Side-chain changes in a minibinder against a Nocardiopsis YrhB domain-containing protein

The starting design was a 65-residue minibinder that laid two helices against its target, a YrhB domain-containing protein from Nocardiopsis. The structures and outcomes described here all came from computational prediction, and none was measured.

Target sequence: MSQLDRESALAKAEEFLASESKEWKHKDIKIIHDKAFQHEGRLIAPYNTVSYLNTGKMEHGLVGNVPIEVDMETGECEFIDIMKVLDYRDMGYPI

Starting design: SEEEEEERRRRLVARFLRYYEEMQEQIRAYARRHGEEVSGEFRERFEEDMERMFEAFLEYLERNR

In silico complex, binder last:
Amino acid sequence: MSQLDRESALAKAEEFLASESKEWKHKDIKIIHDKAFQHEGRLIAPYNTVSYLNTGKMEHGLVGNVPIEVDMETGECEFIDIMKVLDYRDMGYPI
Amino acid sequence: SEEEEEERRRRLVARFLRYYEEMQEQIRAYARRHGEEVSGEFRERFEEDMERMFEAFLEYLERNR
């Protein structure tokens, strides 16, 4: 299998998020497609609740959540660690 | 060296604490803008989220000891 394209990687991130968020208090959590970015063969996919994304109300959203990283070659997903968030912020990514 | 490692860890902690304080400021600013109508339940949930983030940072430090 060759490297994933952006759309396939986002679909992987959506699947991973749905699986990992089953036990979370917040429901209807989605990848923010237009904020996802690629860096060194990985797609970094932030997410939040649909309610927060539609309304901007922080009381409806997630706080302190870390994005999902998709390996574009393997399709493997994981949550990034907090220090990677800080690194991406230093690079100027909208994270 | 031990001094270099200690300095590196201090910088990591400082970076995280600036981010942590920034997040707390965002929440406090939000609460002020939307008035005192923001419930105590929301504030408690936010504190829980911040504690979870802090604990994740501590776990990172342990893994990279």
């Amino acid at each position: 299998m060759s490297q994933l394209d952006r759309e396939s990687a986002l679909a992987k991130a959506e699947e991973f998020l749905a699986s990992e968020s089953k036990e979370w208090k917040h429901k209807d959590i989605k990848i923010i497609h237009d904020k996802a970015f690629q860096h060194e063969g990985r797609l970094i996919a932030p997410y939040n609740t649909v309610s927060y994304l539609n309304t901007g109300k922080m009381e409806h959203g997630l706080v302190g959540n870390v994005p999902i990283e998709v390996d574009m070659e393997t399709g493997e997903c994981e949550f990034i660690d907090i220090m990677k968030v800080l690194d991406y912020r230093d690079m100027g990514y909208p994270i | 060296s031990e001094e270099e490692e200690e300095e590196r860890r201090r910088r990591l902690v400082a970076r995280f604490l600036r981010y942590y304080e920034e997040m707390q400021e965002q929440i406090r600013a939000y609460a002020r803008r939307h008035g005192e109508e923001v419930s105590g339940e929301f504030r408690e949930r936010f504190e829980e989220d911040m504690e979870r983030m802090f604990e994740a940072f501590l776990e990172y430090l342990e893994r990279n000891r």

On one side of the interface, binder F16, Y19, M53, F57 and Y60 covered a hydrophobic patch formed by target I82, M83 and L86. Along its edge, binder R15 formed salt bridges with target D87 and D90, and binder E22 paired with target R89. On the other side, binder I27, Y30 and F42 gathered around target M58, while binder F46 rested on target V63. Each step altered the binder and was compared with the running best, initially this design.

Step 1 modeled R45P with Y60N, and the pair appeared to impair binding severely. In the second helix, R45 had hydrogen-bonded to target H26 and the backbone of target E59 and G61, and Y60 had packed against target D81 and M83. The variant could not be placed reliably on the target. Proline lacks a backbone NH and may have disrupted the helix, but the two effects were not separated.

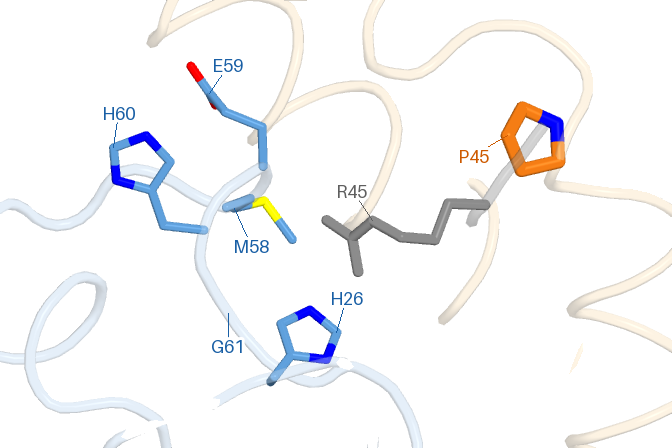
R45P is laid onto the earlier pose near target H26, E59 and G61, with the old side chain gray, the new one orange and target residues blue. Each close-up shows one of several predicted models, with close polar atoms joined by dashes; the text counts only contacts that most of the models share.

In step 2 the binder took on I27F, with essentially no change in predicted binding. Isoleucine in the first helix had packed against target M58, whereas the larger phenylalanine only grazed it. Binder R45 also lost its hydrogen bond to target H26. The extra bulk brought no evident benefit, and the starting design was retained.

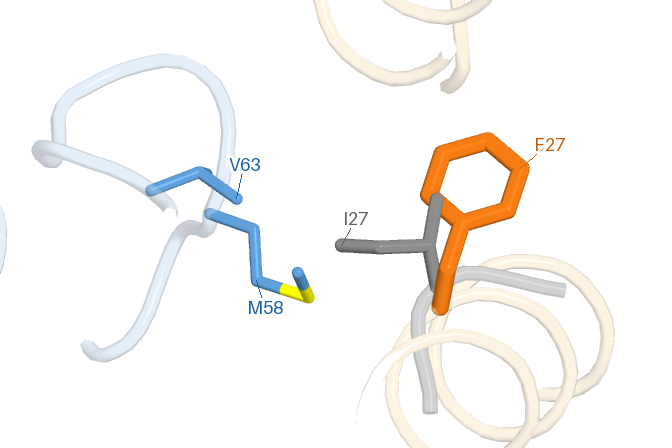
I27F is shown with target M58 and V63.

In step 3, R15Y left the binder far less adhesive in the prediction. Arginine had lain against target L86 while its positive tip paired with target D87 and D90. With tyrosine, no dependable binding arrangement emerged. A neutral ring cannot form those salt bridges, which probably explained the rejection.

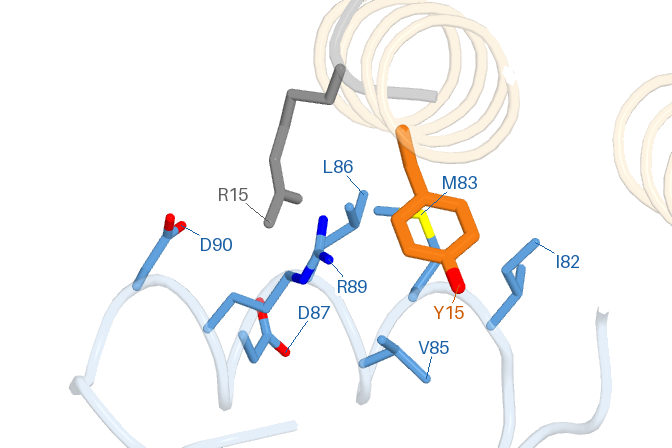
R15Y is shown with target L86, D87 and D90.

With Q26M, in step 4, the binder was predicted to grip the target better. Glutamine in the first helix had made only glancing contact with target M58, and methionine packed against it. Exchanging a polar amide for a flexible, nonpolar side chain plausibly suited this hydrophobic neighbor. The variant became the running best.

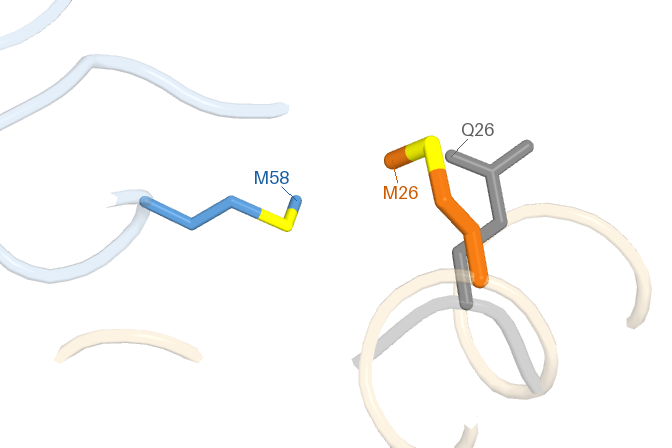
Q26M is shown with target M58.

Edited by M23L and E37D in step 5, the binder was expected to bind about as strongly as before. M23 had brushed target V63 and G64, while leucine made no lasting contact. Position 37, in the binder's loop, had no steady contact with either acidic residue. Binder R45 gained a hydrogen bond to the backbone of target G61, without apparent benefit. Neither change was kept.

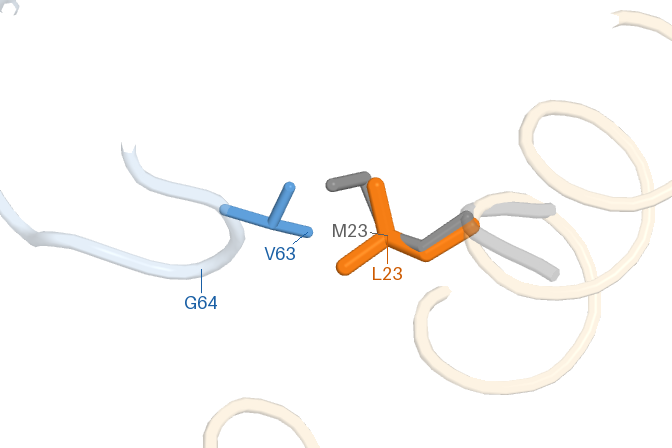
M23L is shown with target V63 and G64.

The binder bearing R45S, in step 6, performed like the running best in the prediction. Arginine had hydrogen-bonded to the backbone of target E59, and serine only skimmed target K25 and H26. The arginine therefore seemed dispensable, and its loss alone was unlikely to explain step 1. Serine offered no advantage, so R45 stayed.

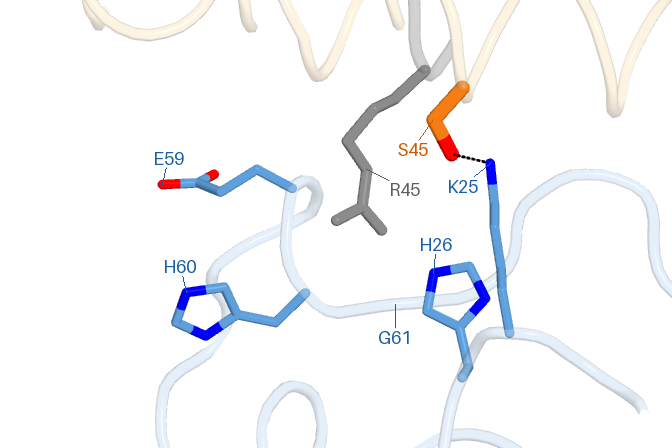
R45S is shown with target K25, H26 and E59.

Step 7 modeled Y19L with Y60S, which together appeared to enhance binding. Leucine kept the tyrosine's packing against target L86 and R89 but no longer reached I82. Serine stayed against target M83 and hydrogen-bonded to D81, where tyrosine had only packed. Binder L61 came into contact with M83 as binder R15 left it, and binder E48 lost a salt bridge to target K25. The smaller side chains may have let the helices settle differently, although neither could be credited alone. Both joined Q26M in the running best.

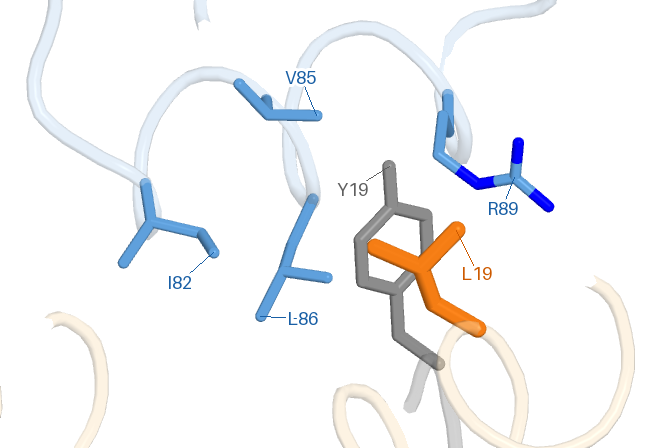
Y19L is shown with target I82, L86 and R89.

In step 8 the binder took on L61F, and the computed result was weaker binding. Both residues packed against target M83 near the end of the second helix. Binder M23 gained contact with target V63, but binder R15 lost its hydrogen bond to the backbone of target L86. The ring may have nudged the binder out of its preferred fit, and leucine was retained.

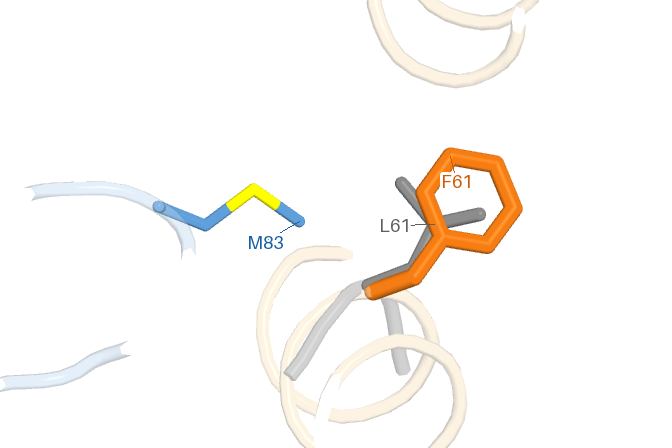
L61F is shown with target M83.

In step 9, D49K made the modeled binder hold the target much less well. Aspartate in the second helix had packed against target V63, and the lysine variant yielded no trustworthy placement. The change both lengthened the side chain and reversed its charge, but the contact with a neutral valine did not explain so large an effect. D49 stayed.

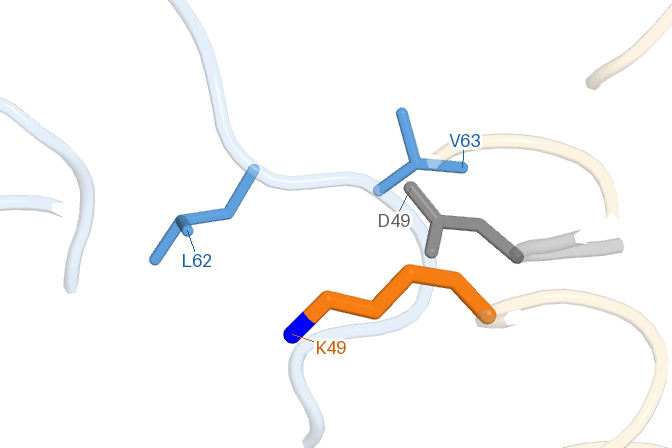
D49K is shown with target L62 and V63.

With I27F, tried again in step 10, the binder was predicted to grip the target better. Phenylalanine again touched target M58 only lightly where isoleucine had packed. Binder F46 now packed against M58, and binder M26 ceased to. The gain may thus have come from rearranged packing around M58. The contrast with step 2 suggested a dependence on the changes adopted in between, and I27F entered the running best.

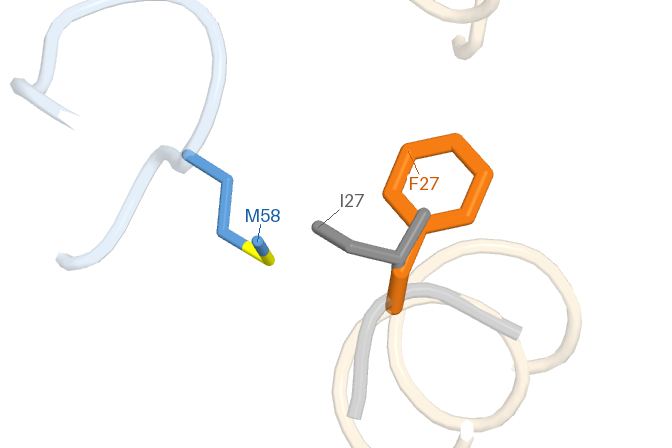
I27F is shown with target M58.

Edited by R33E and F42G in step 11, the binder was expected to bind far less strongly. R33 had made no steady contact, whereas F42 had packed against target M58 and E59. The variant had no well-defined position on the target. Glycine removes the ring and tends to destabilize helices, making F42G the likelier cause, though it was not tested alone. Both changes were discarded.

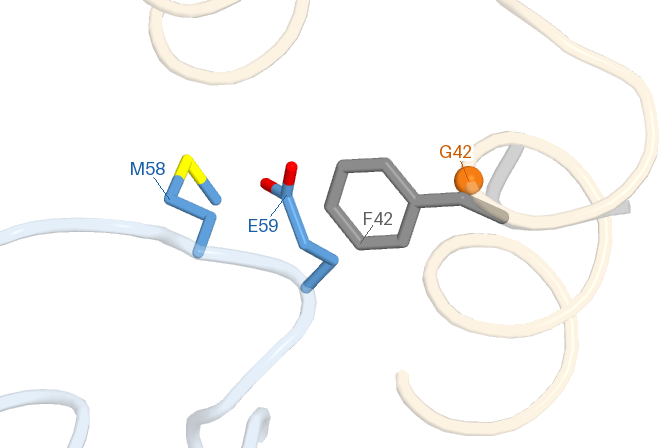
F42G is laid onto the earlier pose beside target M58 and E59.

The binder bearing Y30L, in step 12, fell far short of the running best in the prediction. Tyrosine in the first helix had packed against target K57 and M58 and hydrogen-bonded to E59 and the backbone of M58. Leucine kept only the M58 packing. Added contacts from binder M26 to target M58 and binder R45 to target H26 did not compensate. The tyrosine's reach and hydroxyl appeared to matter, and it was retained.

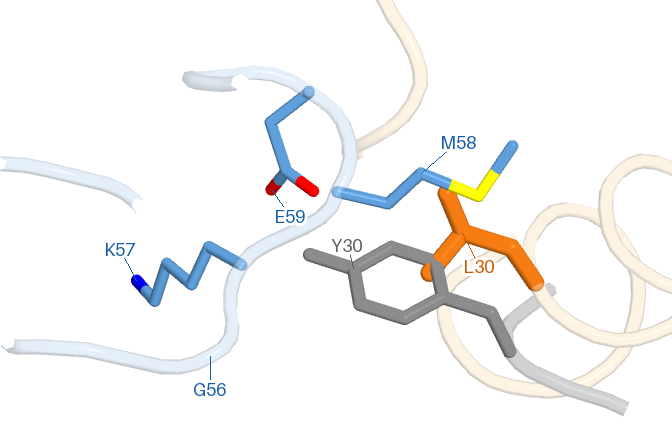
Y30L is shown with target K57, M58 and E59.

Step 13 modeled E22V with S60F, and the pair appeared to impair binding greatly. E22 had formed a salt bridge with target R89, and S60 had hydrogen-bonded to target D81 beside M83. Neither replacement could supply those polar interactions, and no reliable complex was obtained. Bulk at position 60 was not clearly at fault, since the starting design had accommodated tyrosine there. Neither change was isolated or kept.

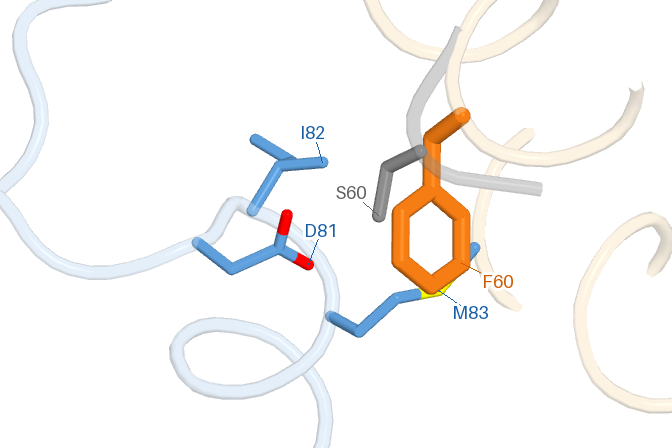
S60F is laid onto the earlier pose beside target D81, I82 and M83.

In step 14 the binder took on Y30M, resulting in a large predicted loss of binding. Like leucine, methionine packed against target M58 but gave up the K57 contact and the hydrogen bonds to M58 and E59. The two results suggested that hydrophobic contact alone was insufficient at this position, and tyrosine again stayed.

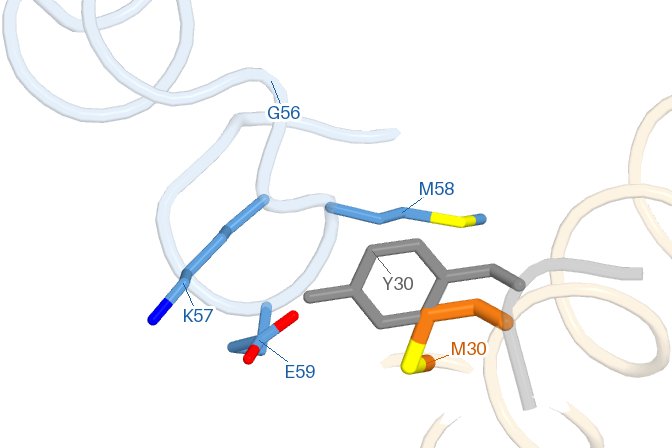
Y30M is shown with target K57, M58 and E59.

In step 15, M23L alone left the modeled binder about as adhesive as before. Methionine's faint contact with target V63 and G64 again disappeared with leucine. As in step 5, that contact seemed to contribute little, and the running best was unchanged.

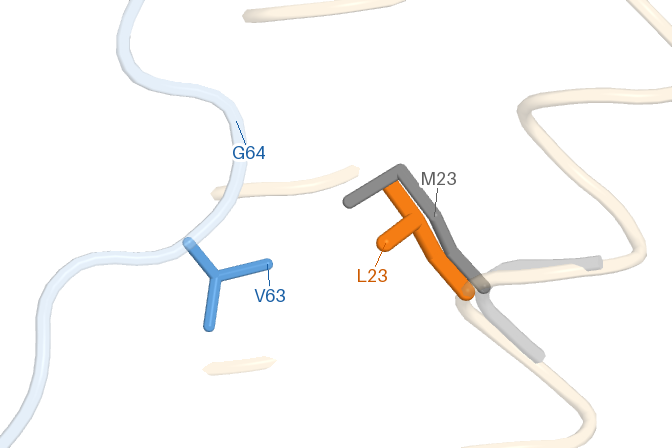
M23L is shown with target V63 and G64.

With R15L and R45K, in step 16, the binder was predicted to grip the target far worse. Leucine still packed against target L86 but lost the hydrogen bond to its backbone and the salt bridges to D87 and D90. Lysine packed against target K25 and H26, where arginine had grazed E59. The binder shifted, separating its L19 from target L86 and R89 and breaking its E22 salt bridge to R89. Steps 3 and 6 pointed to R15L as the probable cause, though it was not isolated. Both changes were dropped.

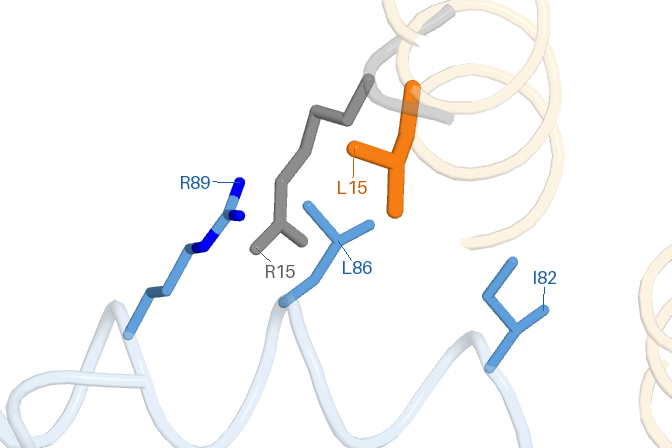
R15L is shown with target I82, L86 and R89, with the old binder laid onto the new pose.

Edited by F57Y in step 17, the binder was expected to bind much less strongly. Phenylalanine in the second helix had packed against target I82 and M83, and tyrosine kept both contacts while also reaching L86. The added contact did not explain the loss. One possibility was that the polar hydroxyl was buried in this hydrophobic patch without a hydrogen-bonding partner. F57 was retained.

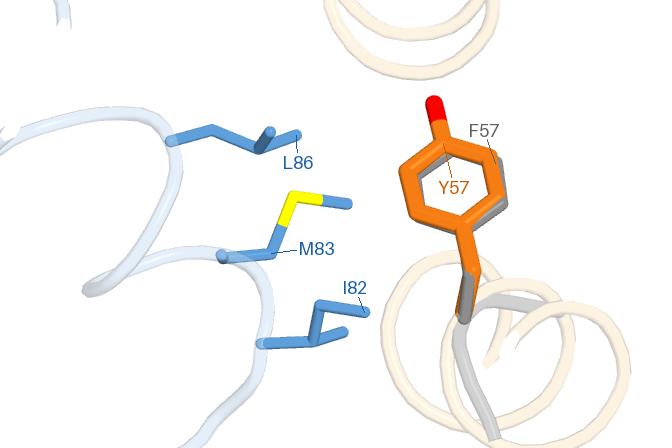
F57Y is shown with target I82, M83 and L86.

The best design overall was the one from step 10, carrying Y19L, Q26M, I27F and Y60S. It was predicted to bind far better than the starting design, and its interface was modeled with confidence.

Final design: SEEEEEERRRRLVARFLRLYEEMQEMFRAYARRHGEEVSGEFRERFEEDMERMFEAFLESLERNR

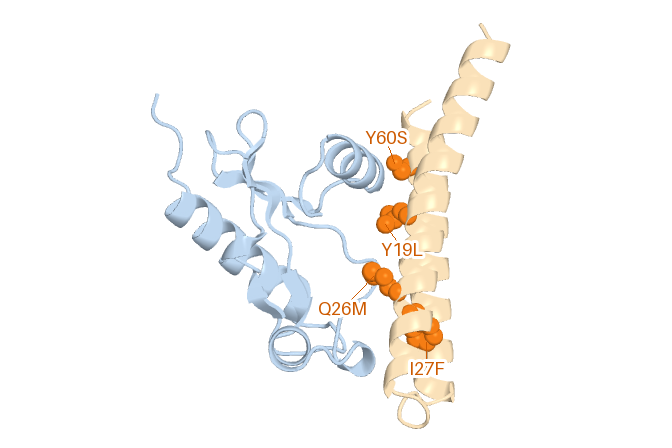
The whole final complex is shown with the target pale blue, the binder pale orange and the side chains that differ from the start as orange spheres.

The predictions favored nonpolar cover for target I82, M83 and L86, supplied by binder L12, F16, L19, F57 and L61, with phenylalanine preferred to tyrosine at 57 and leucine to phenylalanine at 61. Around that patch they favored complementary polar groups, above all binder R15 against target D87 and D90. Binder E22 also paired with target R89, and binder S60 and R63 with target D81, although their individual contributions were not established.

Around target M58, the predictions favored tyrosine at binder position 30, which both packed and hydrogen-bonded, alongside the rings of F42 and F46. Methionine at 26 helped, as did phenylalanine at 27 once the other changes were present. Binder F46, D49 and M53 covered target V63 and G64, while position 23 tolerated leucine and position 45 serine. The changes to avoid, on these predictions, were loss of the positive charge at 15, aliphatic replacements at 30, lysine at 49 and an added hydroxyl at 57. Proline at 45, glycine at 42 and valine at 22 were also suspect, but were tested only in pairs with other changes.